# Mutating a nanobody against BH2886

The target is the BH2886 protein of Halalkalibacterium halodurans, possibly just one domain of it.

Target sequence: MNKEDALRSFVKEVKKGKQQLKDKRFEEGIQTLTPYIELFRQTDVAEPQVFVSYAIAQLRTGEFEGFLRTVEDIKGMELKTEAEVKAVEKLEGFLHDVLAQLASSDKQL

The binder is a 113-residue nanobody, numbered sequentially rather than by an antibody scheme.

Starting sequence: QVQLQESGGGLVQAGGSLRLSCAASGNISGIFTMGWYRQAPGKEREFVAAITLFGATYYADSVKGRFTISRDNAKNTVYLQMNSLKPEDTAVYYCASGYGSYWGQGTQVTVSS

Backbone model:
Amino acid sequence: MNKEDALRSFVKEVKKGKQQLKDKRFEEGIQTLTPYIELFRQTDVAEPQVFVSYAIAQLRTGEFEGFLRTVEDIKGMELKTEAEVKAVEKLEGFLHDVLAQLASSDKQL
Amino acid sequence: QVQLQESGGGLVQAGGSLRLSCAASGNISGIFTMGWYRQAPGKEREFVAAITLFGATYYADSVKGRFTISRDNAKNTVYLQMNSLKPEDTAVYYCASGYGSYWGQGTQVTVSS
């Protein structure tokens, strides 16, 4: 596979993983995206929307240690568009809602 | 509701630095993104910088590389470190949250030649 075919395959697999997450196929989407999340961590070309979708999937499937790692990656990002800010806020809102539900359940404690 | 209180403004010479602070209090549950806007006399208010709850940042092009936004979630405080200040940075700086649902009273920054 030459460099052009490898790049084309990379884009195709990232699109596939993103669609799997949109379809709520969280475990499949994680498996598809995991090799590319590690590559994104090593480069300056990280896409915040991919990290957000990946983190949500990790939380929904109980991958809590991975979720915390992905949140740490997002903390360090300089976002480049308003759409990226909104994507990060979606994750933050989701986590806030989960924690609020847990606090409601635990107020007896 | 939410109260935002800015501090740290003042007069500074071009090339100098200032650090603005914004302390948030009240019912801050559900407040995620905080940021800074500024308004020069006779101009519309413009976006400067924003920071999400997790610490991801976003800057207007005119301040990239000179301004740094940060936050201390334990103190519910957001900071704007302003370096290499220019006369065109002169404005009232406003802290904001919730995409402008809440605003501070503003703090004056004046950069002289």

The site spans two helices and the loop between them, target residues K75 to T81. It mixes hydrophobic side chains (V71, V85, V88, L91, L95) with acidic ones (E82, E89, E92). The nanobody's CDR2 runs along the loop and reaches both helices, while CDR1 and CDR3 meet the second helix.

All structures and binding changes here come from computation, not measurement. Each step mutates the template, meaning the best design so far.

## Step 1: L53G, Y58M, G98N

In CDR2, L53 touches the target's E92, and Y58 lies against its L79, K80, T81 and V85. G98, in CDR3, has no steady partner.

The variant's predicted grip is tighter than before, and it becomes the template. G53 keeps a backbone hydrogen bond to E92, M58 adds E82 to the tyrosine's contacts, and N98 grazes E89. Elsewhere, the binder's Y99 gains a hydrogen bond to the target's K86 backbone, while T33 loses one to E89. Flexible methionine may fit the loop-helix junction better, though the mutations share the credit.

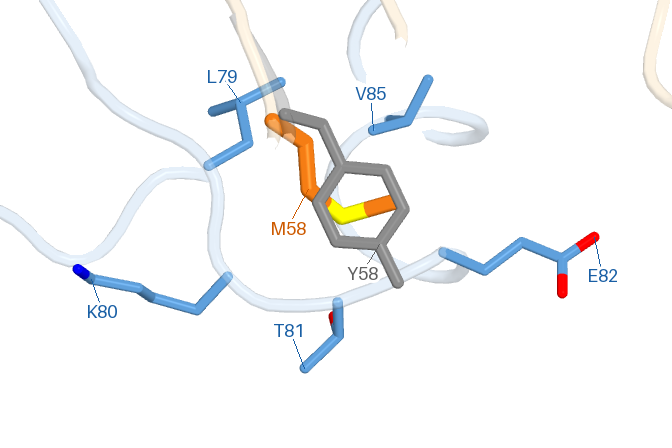
Y58M beside target L79, K80, T81, E82 and V85, with the old side chain gray, the new one orange and target residues blue. Here and below, any dashes link polar atoms that lie close in one sampled model; the discussion ignores those that don't recur across predictions.

## Step 2: F54L, M58K

The binder's F54 sits among the target's V71, L91, E92 and L95, and M58 covers the stretch from L79 to E82, plus V85.

Per the model, binding moves sharply downward from the template, with no dependable pose to inspect. Leucine may underfill the ring's hydrophobic patch, and lysine brings a charge near the target's K80.

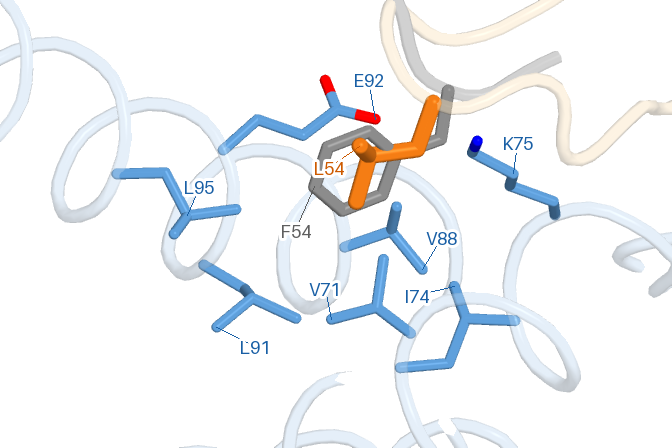
F54L with target V71, L91, E92 and L95.

## Step 3: F32Y, F54L, M58N

F32, in CDR1, rests against the target's E89, E92, G93 and H96. F54 and M58 hold the hydrophobic patch and the end of the loop.

The binder ends up binding much worse in the prediction, and cannot be placed reliably. F54L is a recurring suspect, although the added hydroxyl at 32 or the short, polar asparagine at 58 could also contribute.

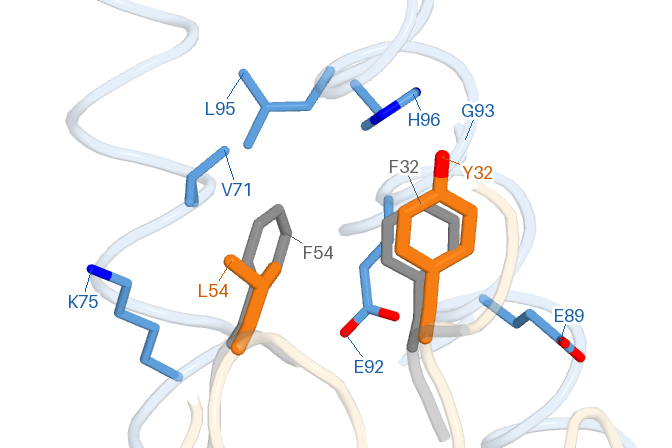
F54L and F32Y with target V71, E92, G93, L95 and H96.

## Step 4: T57L, Y99L

The binder's T57 pairs backbone to backbone with the target's L79. Y99 contacts E82, V85 and K86, hydrogen-bonding to the backbone of the last.

Following these mutations, the target is expected to be bound far better, making this the new template. L57 touches the target's G76 and pairs with both M77 and L79, and neighboring G55 gains a backbone bond to G76. L99 keeps the tyrosine's neighbors without its hydrogen bond, and T33 regains its bond to E89. Fuller pairing between CDR2 and the target loop plausibly helps, though neither mutation is tested alone.

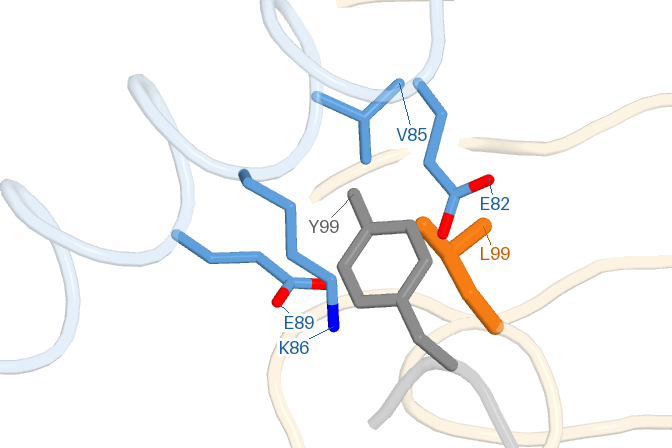
Y99L with target E82, V85, K86 and E89.

## Step 5: T33F, G53F, G55L

The binder's T33 touches the target's V85 and hydrogen-bonds to E89. G53 and G55 bond through their backbones to E92 and G76.

This form is predicted to grip much less tightly, and no convincing complex emerges. Phenylalanine cannot make the threonine's hydrogen bond, and so much added bulk probably crowds the interface.

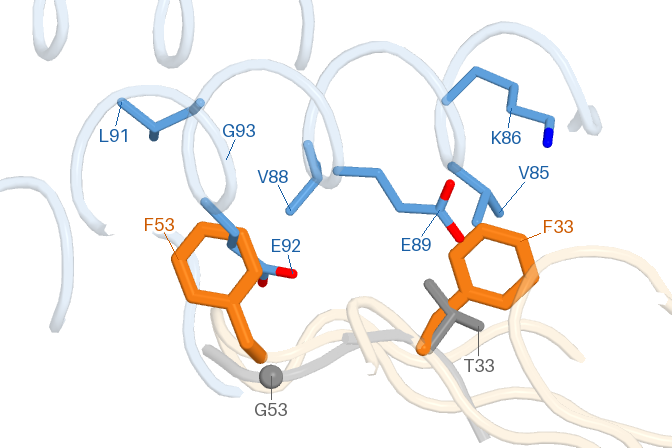
T33F and G53F, laid onto the template's pose, with target V85, E89 and E92.

## Step 6: S29G, T33S

In CDR1, S29 only brushes the target's H96, while T33 meets V85 and E89.

The computed grip is tighter than before, so both mutations join the template. G29 still brushes H96, and S33 keeps the hydrogen bond to E89 but leaves V85. The binder's F32 regains contact with E89, and A56 reaches the target's V88. Trimming these side chains may let the nanobody settle closer while preserving the useful hydroxyl at 33.

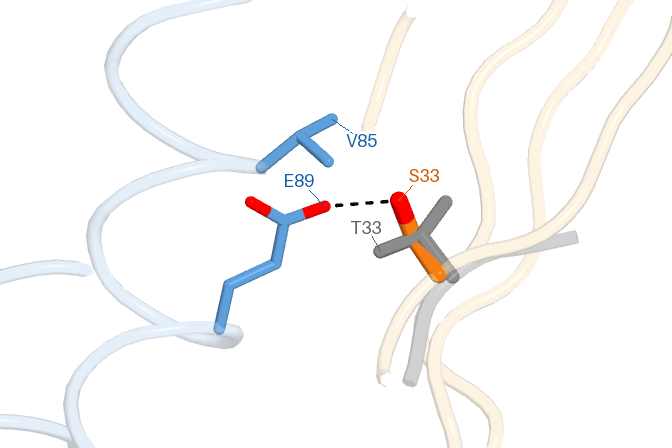
T33S with target V85 and E89.

## Step 7: F54L, M58N

The binder's F54 still occupies the patch around target V71, L91 and L95, and M58 lies along L79 to E82.

Modelled binding moves steeply downward, leaving the pose uncertain. This pair was also in step 3, so F32Y is not needed for such a drop. Both replacements probably offer too little nonpolar surface, but their effects cannot be separated.

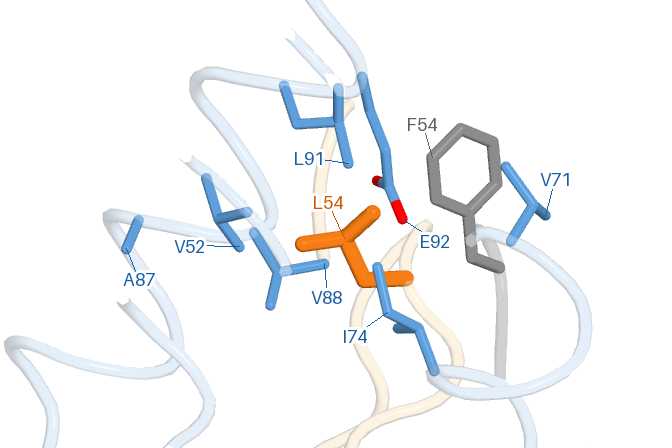
F54L, laid onto the template's pose, with target V71, V88, L91 and E92.

## Step 8: G53S, F54V, L57I

These all fall in CDR2, where G53 bonds to the target's E92, F54 fills the hydrophobic patch and L57 follows G76, M77 and L79.

The binder ends up with far worse predicted binding and no trustworthy placement. Valine reaches even less far than leucine, so an underfilled patch is a likely cause, with the other mutations possibly adding to it.

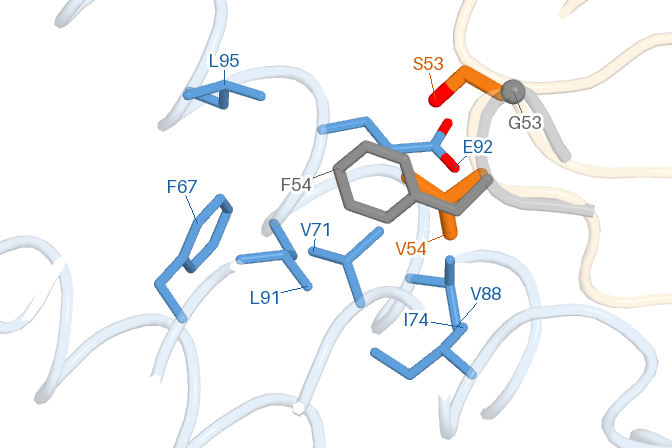
F54V and G53S, laid onto the template's pose, with target V71, L91, E92 and L95.

## Step 9: F32K, L57V

The binder's F32 covers the target helix from E89 to H96, and L57 touches G76 while pairing with M77 and L79.

The target is expected to be bound worse than by the template. K32 touches only E89, forming no salt bridge. V57 shifts to E78 and keeps only the L79 pairing. The binder's G55 also loses G76, A56 loses V88 and M58 loses E82, suggesting that CDR2 as a whole sits less snugly.

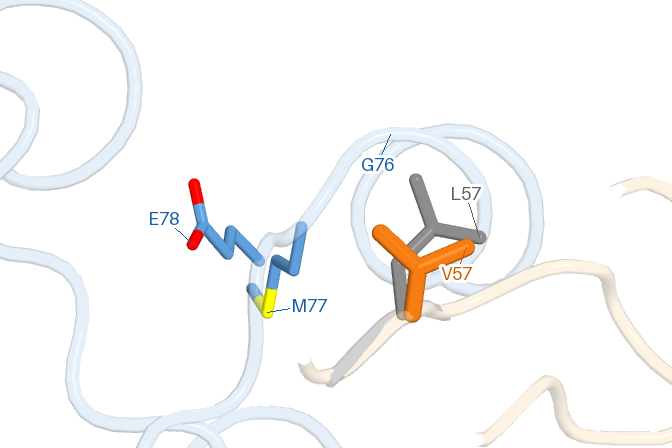
L57V with target G76, M77 and E78.

## Step 10: F32Y, S33Y, L57A

The binder's F32 lies over the target's G93, S33 hydrogen-bonds to E89, and L57 leans on G76.

This form grips far less tightly in the model, which settles on no clear pose. As with phenylalanine in step 5, a ring at 33 may be too large, and alanine at 57 removes most of the side chain that met the loop.

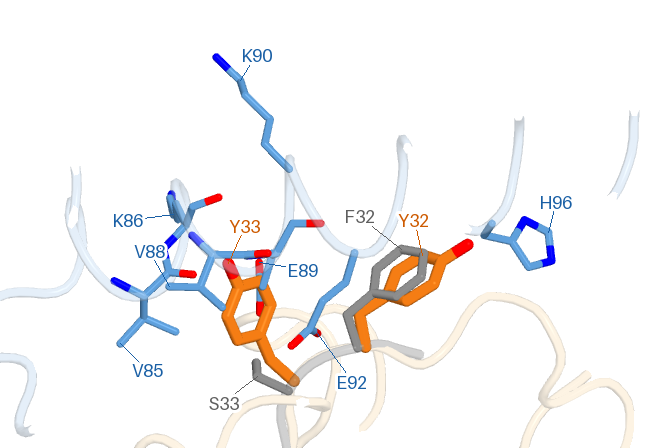
F32Y and S33Y, laid onto the template's pose, with target V85, E89, E92 and H96.

## Step 11: F54W, L57V, L99H

The binder's F54 is in the hydrophobic patch, L57 is beside the target's G76, and L99 rests against E82, V85 and K86.

The predicted grip is much looser than before. W54 keeps the phenylalanine's partners and adds the target's I74 and K75, while H99 trades the leucine's contacts for a hydrogen bond to E89. With V57, the contacts to G76 vanish again. The larger ring evidently does not offset these losses, and may itself push CDR2 outward.

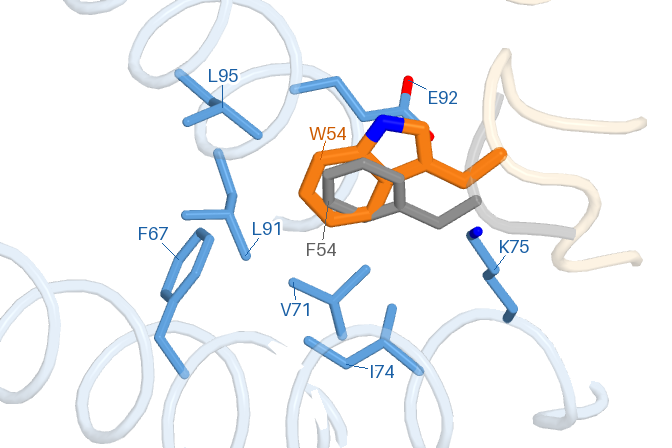
F54W with target V71, I74, K75, L91 and L95.

## Step 12: G29V, L99R

The binder's G29 is barely within reach of the target's H96, and L99 covers E82, V85 and K86.

Computed binding moves far below the template's, without a reliable structure. Arginine may be a poor neighbor for the target's V85 and positive K86, though valine could also disturb the shape of CDR1.

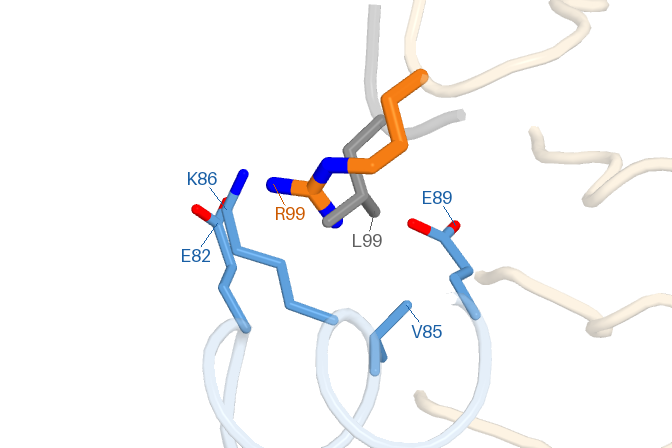
L99R with target E82, V85, K86 and E89.

## Step 13: F32S, L57I

The binder's F32 spreads across target E89, E92, G93 and H96, while L57 touches G76 and pairs with M77 and L79.

The binder ends up binding worse, according to the model. S32 hydrogen-bonds to E92 and touches E89 but leaves G93 and H96 uncovered. I57 keeps only the L79 pairing, and the same surrounding contacts disappear as in step 9. Isoleucine and valine both branch next to the backbone, which may hinder a close approach to the loop.

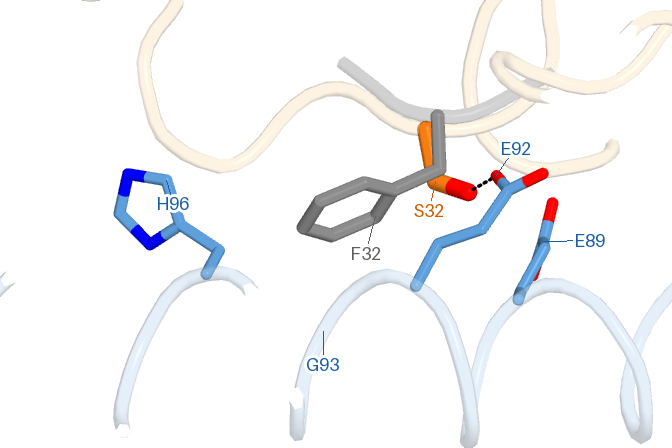
F32S with target E89, E92, G93 and H96.

## Step 14: T52A, G53R, A56K

In CDR2, T52 touches the target's V88 and hydrogen-bonds to E92. G53 also bonds to E92, and A56 nestles against L79 and V88.

The target is predicted to be bound far worse, and the binder's position is unresolved. Alanine removes the hydroxyl that bonded to E92, and lysine puts a long, charged chain into what looks like a small hydrophobic space. Any attraction from the added positive charges seems not to compensate.

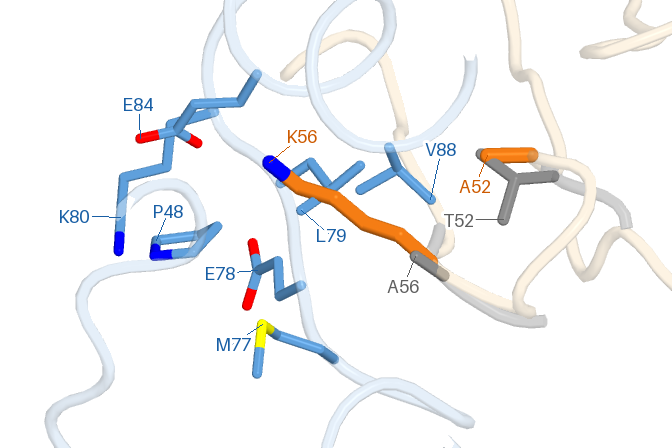
A56K and T52A, laid onto the template's pose, with target L79, E84 and V88.

## Step 15: F54Y, L99R

The binder's F54 reaches the target's V71, L91, E92 and L95, and L99 meets E82, V85 and K86.

This form is computed to grip much less tightly. Y54 retains E92 and L95 but loses V71 and L91, perhaps because its hydroxyl resists burial. R99 forms a salt bridge with E89 but gives up E82 and V85, and the binder's F32 loses most of its contacts. The salt bridge appears to be poor compensation for that lost packing.

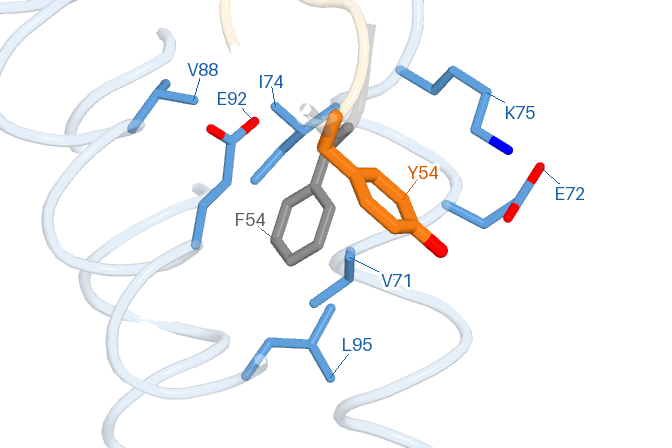
F54Y with target V71, E92 and L95.

## Step 16: L57V, N98D

The binder's L57 sits against the target's G76, and N98 makes only glancing contact with E89.

The modelled grip is looser than before. D98 places a negative charge near E89, which probably repels it. V57 keeps both backbone pairings but moves to E78, and G55 loses its bond to G76, as it does in every interpretable pose with valine or isoleucine at 57.

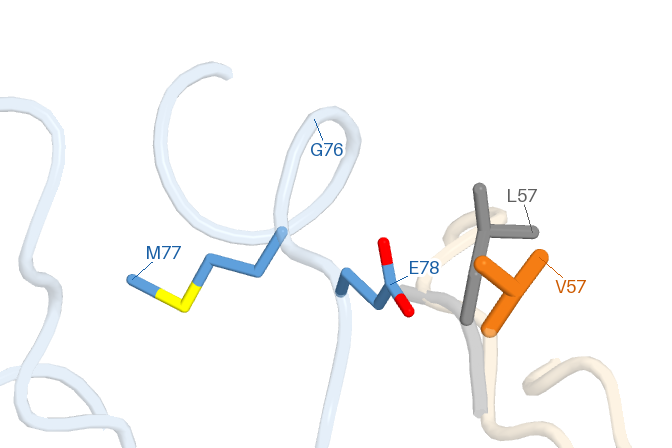
L57V with target G76, M77 and E78.

## Step 17: G29E, F32M, L99F

The binder's G29 skims the target's H96, F32 covers the helix around G93, and L99 lies by V85.

Per the model, binding moves a long way downward, and the pose is too uncertain to say why. Methionine lacks the flat face of F32, glutamate adds acid near an acidic helix, and a ring at 99 may fit less well than leucine.

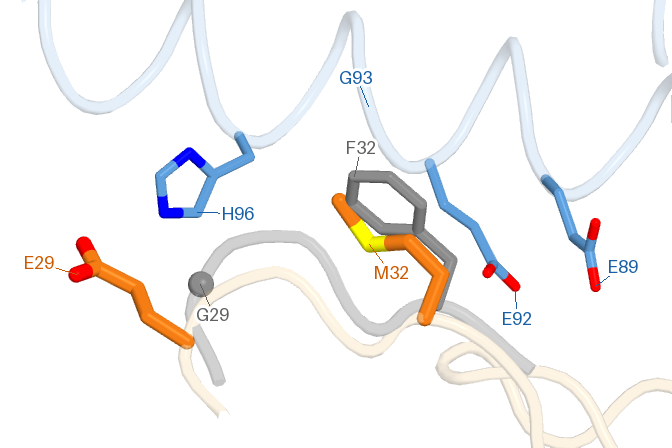
F32M and G29E with target E89, E92, G93 and H96.

## Step 18: S33D, G55Q

The binder's S33 hydrogen-bonds to the target's E89, and G55 pairs its backbone with G76.

The binder ends up much worse in predicted binding, with no credible docking. Aspartate likely turns a hydrogen bond into a repulsion, and glutamine may disfavor a turn that glycine allows.

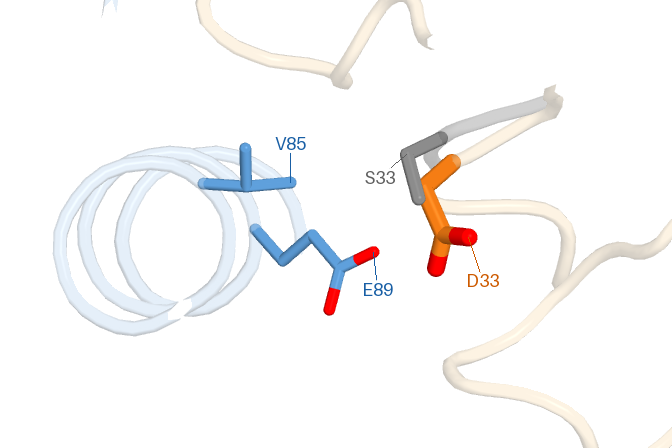
S33D, laid onto the template's pose, with target V85 and E89.

## The final design

The best design is the one from step 6, carrying S29G, T33S, L53G, T57L, Y58M, G98N and Y99L. It is predicted to bind far better than the start, with moderate confidence in the interface, which also includes a salt bridge from framework K64 to the target's E78.

Final sequence: QVQLQESGGGLVQAGGSLRLSCAASGNIGGIFSMGWYRQAPGKEREFVAAITGFGALMYADSVKGRFTISRDNAKNTVYLQMNSLKPEDTAVYYCASNLGSYWGQGTQVTVSS

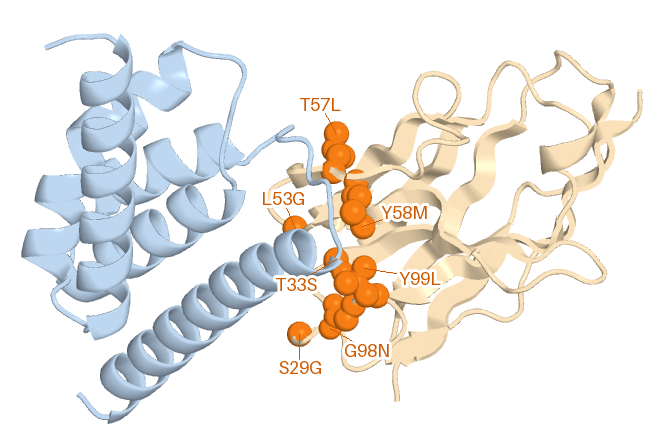
The final complex, with the target pale blue, the binder pale orange and side chains that differ from the start as orange spheres.

## What this target wants

Every step combines mutations, so preferences at single positions are inferences. The predictions favor an interface carried mainly by CDR2, with phenylalanine at 54 against the target's V71, L91 and L95. Glycine at 55 and leucine at 57 suit backbone pairing with the target loop, while a small residue at 56 and methionine at 58 cover L79 and its surroundings.

Along the second helix, they favor phenylalanine at 32 over the target's G93 and H96, and leucine at 99 against V85. The target's glutamates are met by neutral hydrogen-bond donors: serine at 33 for E89, and threonine at 52 plus the backbone of 53 and 54 for E92.

The predictions argue against replacing either phenylalanine, putting valine or isoleucine at 57, adding bulk at 33, 53, 55 or 56, and placing acids near the target's E89. Nor do they reward giving up close nonpolar packing for an extra hydrogen bond or salt bridge.